# Side-chain substitutions in a minibinder against a bacterial MPN domain

This site on a bacterial MPN domain-containing protein poses a problem of mixed chemistry. Aromatic and aliphatic side chains lie among lysines, arginines and acidic residues, many of them on loops. A binder has to cover the greasy surfaces while leaving each charge with a partner or access to water.

Target sequence: MVQMSSDISERMMAHAQKEDPNECCGLLAGKDGIASEIYEITNLPSDDPSMVDLKVPADRTLRYVMDPKEQITAFKLMRENGTELVAIYHSHTHSPAYPSETDIRLAFYPDVHYLIVSLEDKNKPHIRAFRIIERKITEDKIVLTDTSNK

Starting minibinder, 92 residues: GDERLARFARLLREKVVEYQDEVGDNLSDDLKAILGIVAFDPELQRYVAENDITPKEVRAVAKYVRRHLEEHGEDLPFDEDEFVEEIKELLR

All structures and effects on binding here were computed rather than measured, and reflect how a structure prediction model judged the interface. Each mutant was compared with the parent sequence, meaning the best design up to that point.

## Ala49→Leu

The Ala49→Leu mutant was predicted to bind more tightly and became the parent sequence. Alanine, in the binder's third helix, had only grazed target Arg105. Leucine lay against both Arg105 and Leu106 and made a backbone hydrogen bond to Arg105.

Nearby, binder Asp52 gained salt bridges with target Arg105 and Arg135, and binder Pro55 met Arg135, although binder Glu50 lost its bridge to target Lys55. The longer aliphatic side chain probably filled a gap and helped seat its neighbours.

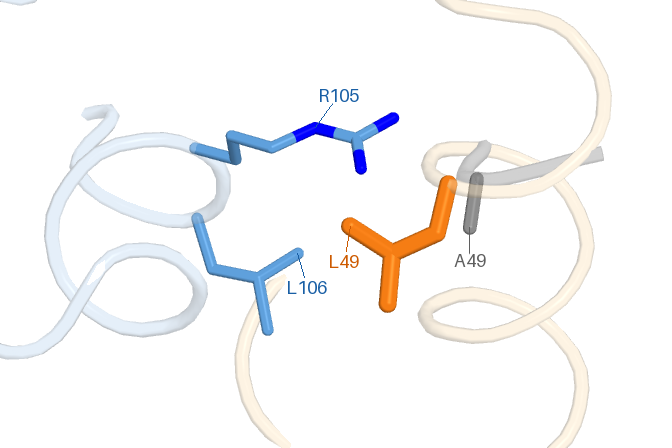
Ala49→Leu with target Arg105 and Leu106, showing the old side chain in gray, the new one in orange and target residues in blue. Each close-up shows one of several predicted models, with close polar atoms joined by dashes; a bond that most other predictions lack is treated as absent in the text.

## Leu35→Ile + Arg59→Lys

Leu35→Ile + Arg59→Lys came out far behind in the prediction. Binder Leu35 had rested on target Tyr109, while binder Arg59 had touched target Pro110 and formed a salt bridge with Glu134. Both substitutions look conservative, yet the mutant could not be placed reliably on the target, and neither can be blamed individually.

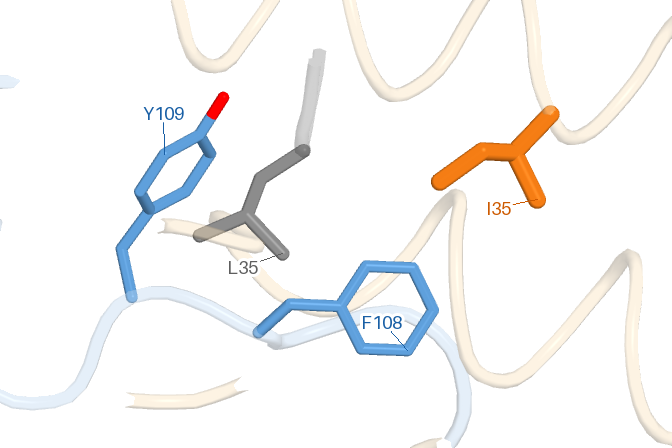
Leu35→Ile overlaid on the parent's pose, with target Phe108 and Tyr109.

## Arg59→Val

With Arg59→Val, the design was predicted to bind much more weakly. Valine, in the fourth helix, kept neither of arginine's contacts with target Pro110 and Glu134, and binder Lys56 lost its backbone hydrogen bond to Glu134. A short, neutral side chain presumably lacked both the reach and the charge to hold this edge of the interface.

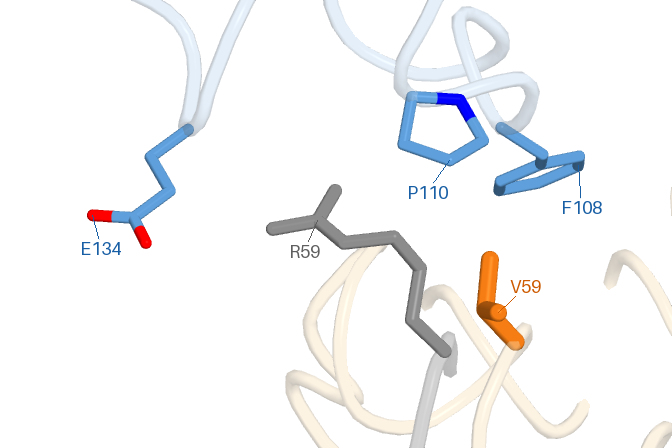
Arg59→Val with target Phe108, Pro110 and Glu134.

## Ala33→Gly

Ala33→Gly came out about level in the prediction and was not kept. The alanine methyl in the second helix had sat against target Phe75, whereas glycine only brushed Phe75 and Gln71. Binder Pro55 gained a contact with target Glu134, and binder Pro42 lost one with target Ser50. The methyl apparently contributed little overall.

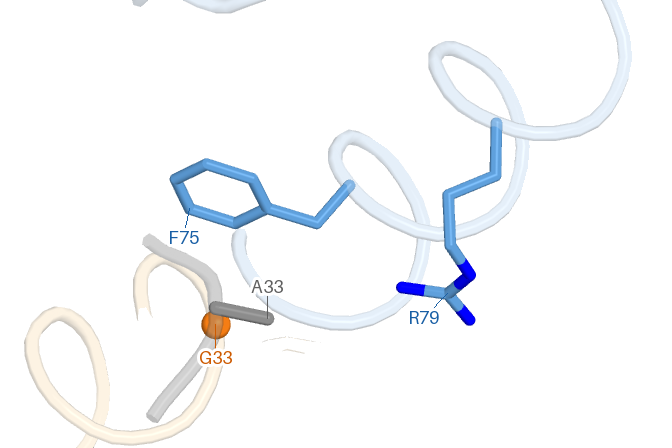
Ala33→Gly beside target Phe75 and Arg79.

## Phe40→Tyr + Asp41→Val

The Phe40→Tyr + Asp41→Val mutant was predicted to bind far more weakly. Binder Phe40 had nestled against target Met66, Gln71 and Ile88, with binder Asp41 just reaching target Pro68. No dependable arrangement of the complex emerged, so the contacts cannot tell us whether the added hydroxyl, the loop substitution or both were responsible.

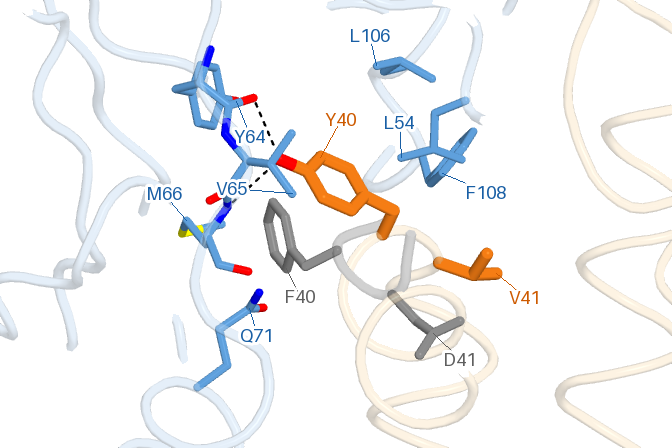
Phe40→Tyr + Asp41→Val with target residues including Tyr64, Val65, Met66 and Gln71.

## Phe40→Trp

Phe40→Trp left predicted binding essentially unchanged, and the parent sequence stayed. The larger ring kept target Met66, Gln71 and Ile88 and also reached Tyr64, while binder Asp30 stopped resting against target Arg79. More aromatic surface brought no evident net benefit.

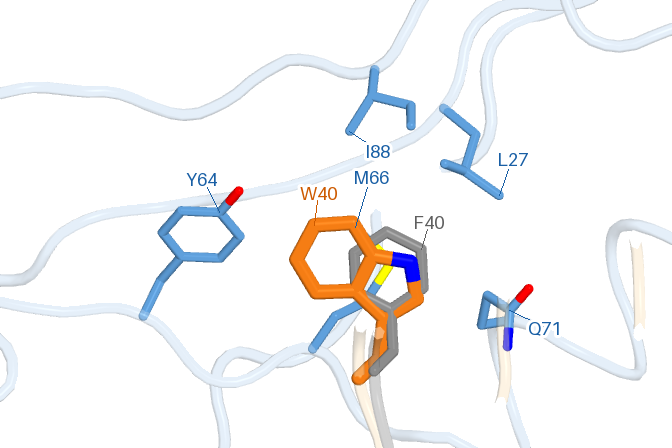
Phe40→Trp among target Tyr64, Met66, Gln71 and Ile88.

## Asp75→Ser

Asp75→Ser was predicted to bind about as tightly as the parent sequence and was not carried forward. Neither residue at this binder loop position made a lasting contact with the target, which likely explains why removing the charge mattered so little.

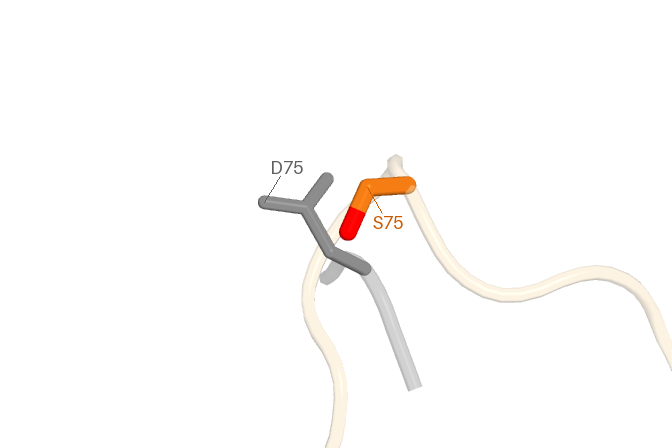
Asp75→Ser, with no target residue near enough to draw.

## Gln45→Phe

The prediction put Gln45→Phe far behind. Glutamine in the third helix had leaned on target Leu106, but phenylalanine found no consistent partner. Binder Leu49 also lost Leu106, and binder Phe40 and Asp30 lost their packing with target Ile88 and Arg79, respectively. A rigid ring may have fitted poorly where a flexible chain could adapt, even beside a hydrophobic target residue.

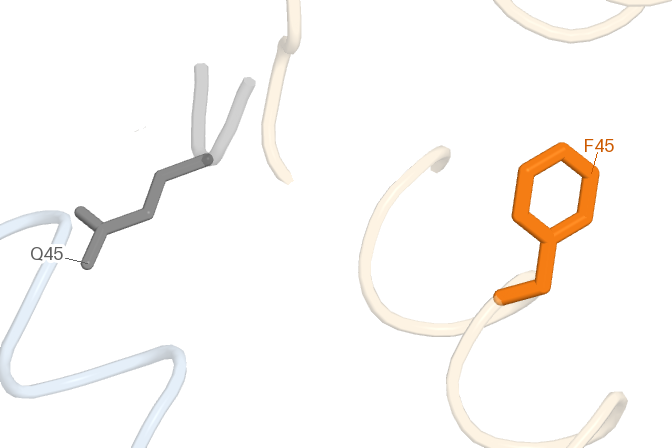
Gln45→Phe with the parent overlaid on the mutant's pose and no target residue close enough to draw.

## Leu49→Tyr

Leu49→Tyr was predicted to bind more weakly. Tyrosine still lay against target Arg105 but gave up leucine's backbone hydrogen bond to it, along with the contact to target Leu106. Taken with alanine, this suggests that a medium aliphatic side chain suited the position better than either a methyl or a large ring.

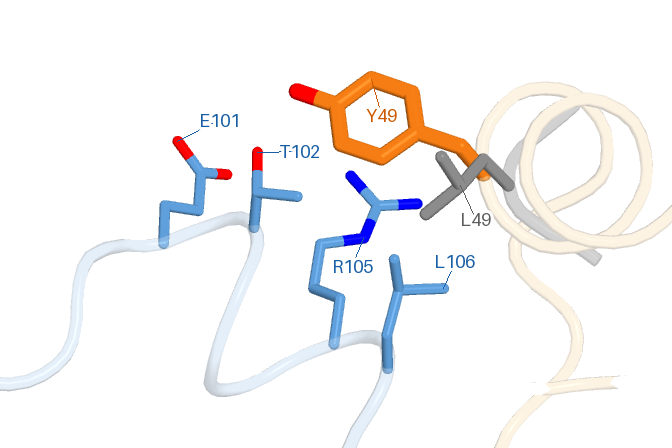
Leu49→Tyr near target Glu101, Thr102, Arg105 and Leu106.

## Tyr19→Met + Ala33→Ile

Tyr19→Met + Ala33→Ile finished roughly even in the prediction and was not adopted. Methionine in the first helix covered target Pro68 and Ile72 as tyrosine had, and isoleucine kept alanine's contact with target Phe75. Binder Asp25 switched its salt bridge from target Arg79 to Lys76. Both positions seemed to accept other nonpolar shapes, although opposing effects could have cancelled.

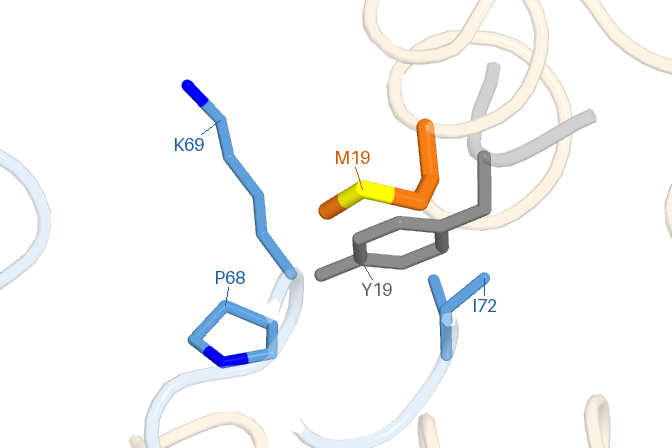
Tyr19→Met with target Pro68, Lys69 and Ile72.

## Val23→Leu

The Val23→Leu mutant came out behind in the prediction. Valine in the first helix had sat against target Ile72, whereas leucine only skimmed Ile72 and Arg79. In the following binder loop, Asp25 lost target Lys76 and its salt bridge to Arg79, and binder Leu27 came away from Ile72. The extra length probably disturbed the fit of this whole corner.

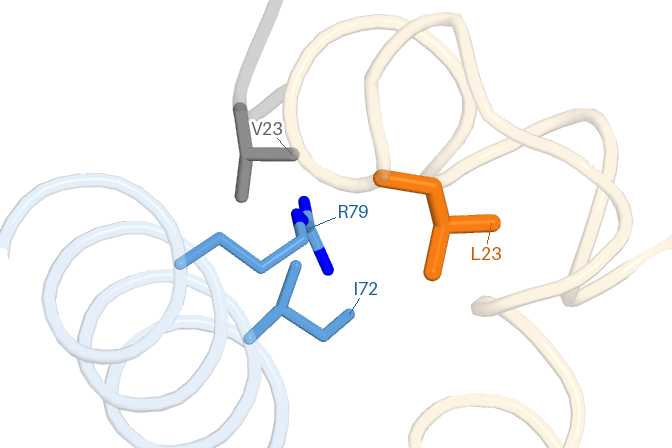
Val23→Leu with target Ile72 and Arg79, the parent overlaid on the mutant's pose.

## Pro55→Asp

Pro55→Asp was predicted to bind much more weakly. Proline in the fourth helix had contacted target Phe108 and Arg135, and aspartate retained only Phe108. Target Glu134 also lost its hydrogen bond with binder Lys56 and its salt bridge with binder Arg59. Repulsion between the new carboxylate and Glu134 is one plausible cause, and loss of proline's backbone constraint is another.

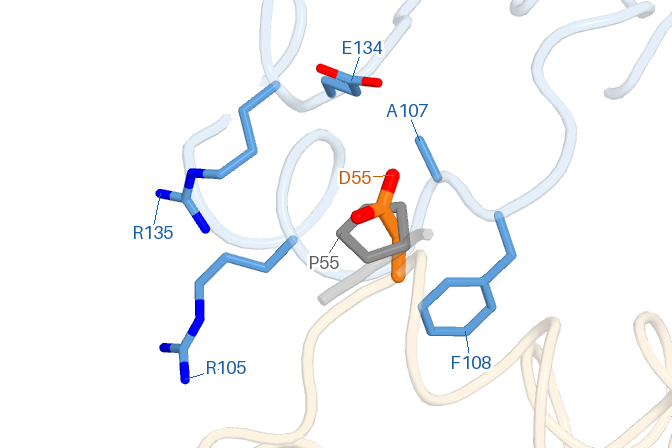
Pro55→Asp with target Arg105, Phe108, Glu134 and Arg135.

## Asn26→Lys + Pro42→Val

Together, Asn26→Lys + Pro42→Val fell far behind in the prediction. Lysine in the binder loop, like asparagine, made only glancing contact with target Arg79. Valine in the third helix exchanged proline's contacts with target Ser50 and Val65 for Val52.

Binder Val48 gained target Phe108, but binder Asp30 and Asp52 lost their respective salt bridges to target Arg79 and Arg135. Either a positive charge near Arg79 or an altered start to the helix might have shifted the binder.

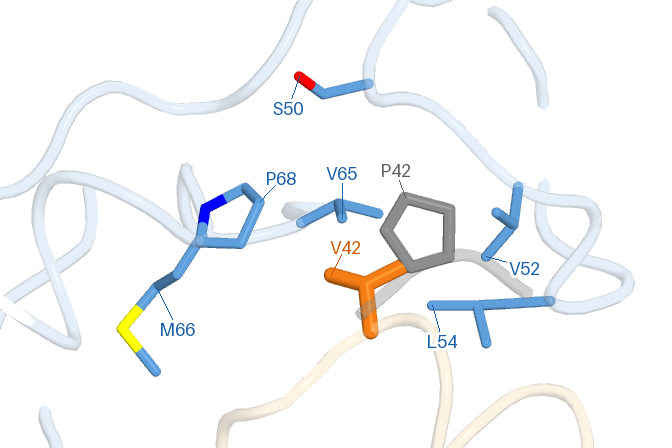
Pro42→Val with target residues including Ser50, Val52 and Val65.

## Ile37→Tyr

With Ile37→Tyr, the binder was predicted to bind far more weakly. Both residues reached target Ile72 from the second helix, so the local contact does not explain the result. Elsewhere, binder Glu22, Asp30 and Pro42 lost packing with target Lys69, Arg79 and Ser50, respectively. Such scattered losses suggest that the bulky ring kept the surfaces from closing properly.

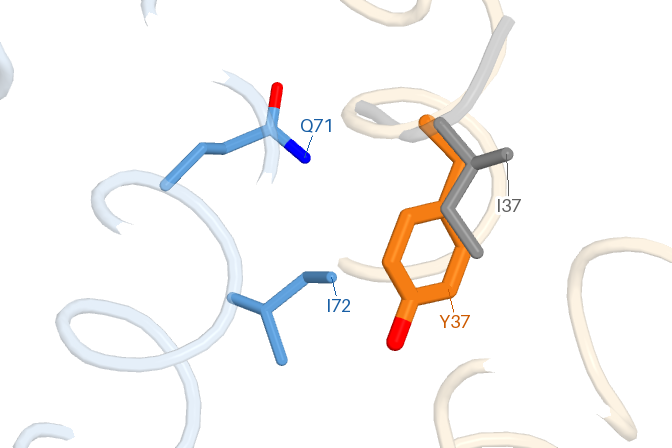
Ile37→Tyr beside target Gln71 and Ile72.

## Phe40→Asn + Gln45→Arg

Phe40→Asn + Gln45→Arg came out ahead in the prediction and became the parent sequence, with Leu49 retained. Asparagine gave up phenylalanine's contacts with target Gln71 and Ile88, but stayed against Met66 and hydrogen-bonded to its backbone. Arginine kept glutamine's contact with target Leu106 and extended to Val65. Binder Leu35 gained target Phe108, while binder Asp30 lost its packing against target Arg79.

A small amide can satisfy exposed loop backbone, and arginine's long stem can cover nonpolar surface while its charge stays solvated. Either may have helped, but neither substitution was tested alone.

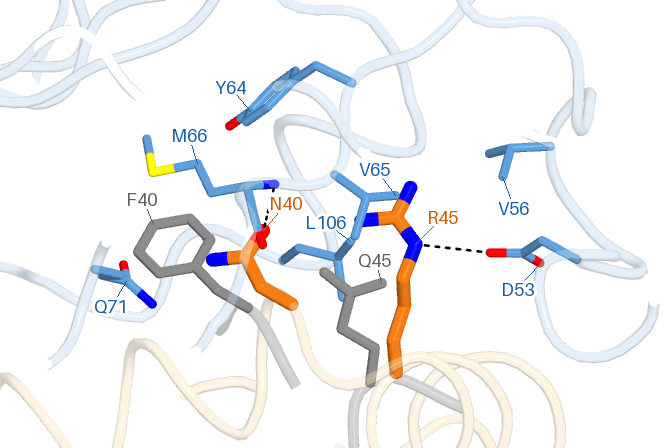
Phe40→Asn + Gln45→Arg with target residues including Val65, Met66, Gln71 and Leu106.

## Asp41→Asn + Arg59→Lys

The Asp41→Asn + Arg59→Lys mutant was predicted to bind much more weakly than the new parent sequence. Binder Asp41 had lightly touched target Pro68. Binder Arg59 had hydrogen-bonded to the backbone of target Phe108 besides engaging Pro110 and Glu134. The mutant's placement was too uncertain to read contacts from. Lysine may be unable to reproduce arginine's branched hydrogen bonding, but it was never tried without a second substitution.

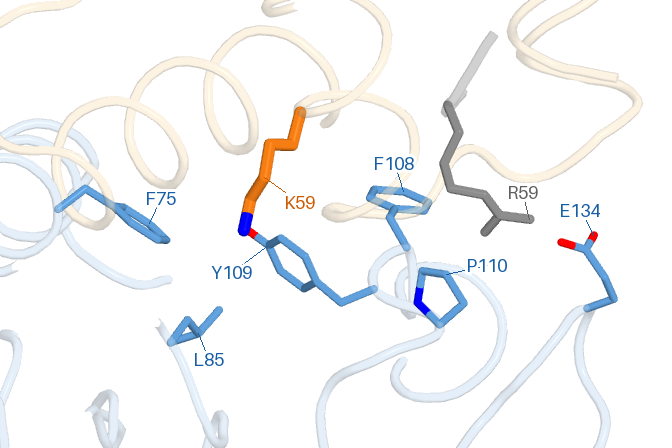
Arg59→Lys overlaid on the parent's pose, with target Phe108, Tyr109, Pro110 and Glu134.

## Lys32→Asp

Lys32→Asp made no appreciable difference to predicted binding and was not kept. Aspartate in the second helix lost target Leu85 but preserved contacts with Phe75 and Tyr109, including the backbone hydrogen bond to Tyr109. Binder Asp30 settled against target Arg79 again, binder Ala33 gained a backbone hydrogen bond to target Gln71, and binder Arg59 lost its bond to target Phe108. The charge reversal was probably tolerated because the main contacts here did not depend on charge.

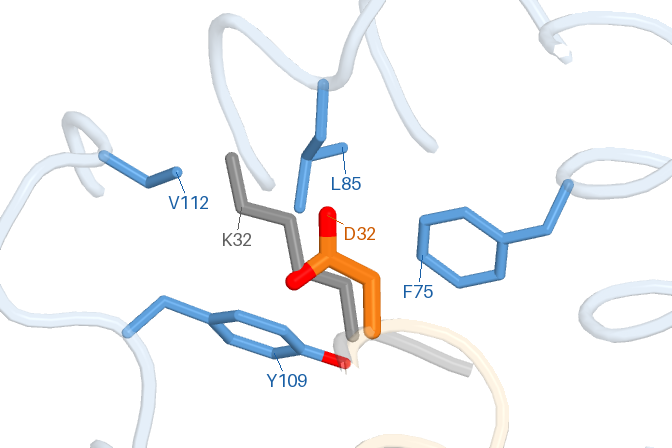
Lys32→Asp with target Phe75, Leu85, Tyr109 and Val112.

## Ala49→Leu + Phe40→Asn + Gln45→Arg

The best design carried Ala49→Leu + Phe40→Asn + Gln45→Arg. It was predicted to bind far more tightly than the starting minibinder, with a confidently modelled interface.

Final sequence: GDERLARFARLLREKVVEYQDEVGDNLSDDLKAILGIVANDPELRRYVLENDITPKEVRAVAKYVRRHLEEHGEDLPFDEDEFVEEIKELLR

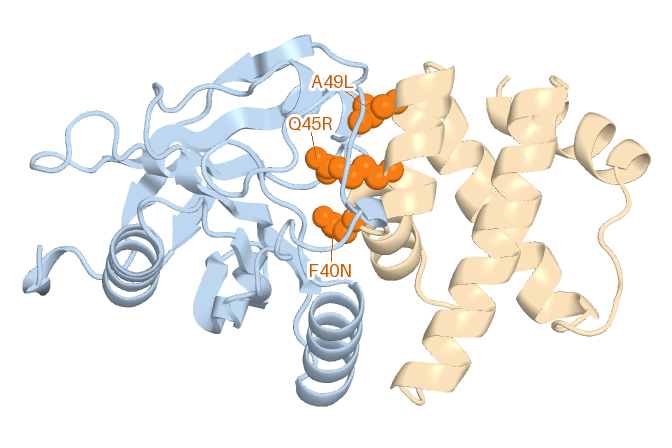
The final complex, with the target in pale blue, the binder in pale orange and the side chains from Ala49→Leu + Phe40→Asn + Gln45→Arg as orange spheres.

## What this target wants from a binder

The predictions favored compact nonpolar side chains over the target's hydrophobic patches. Binder Val23, Leu27 and Ile37 covered target Ile72, while binder Leu35, Val38, Ala39, Pro55 and Val58 gathered around target Phe108. Leucine at binder position 49, against target Arg105 and Leu106, was the one gain traceable to a single substitution.

Around those patches, they favored polar groups with specific partners: binder Arg59 with target Glu134, binder Asp52 with target Arg105 and Arg135, and binder Asp25 and Asp30 with target Arg79. Binder Asn40 and Arg45 were favored as a pair along target Val65 and Met66. Binder positions 19, 32, 33 and 75 tolerated the substitutions tried.

On the binder, the predictions argued against aromatic rings at 37, 45 and 49, a longer side chain at 23, an acid at 55 and a short, neutral residue at 59. Substitutions at 26, 35, 41 and 42 fell behind only in pairs, so keeping the original residues there is the cautious choice.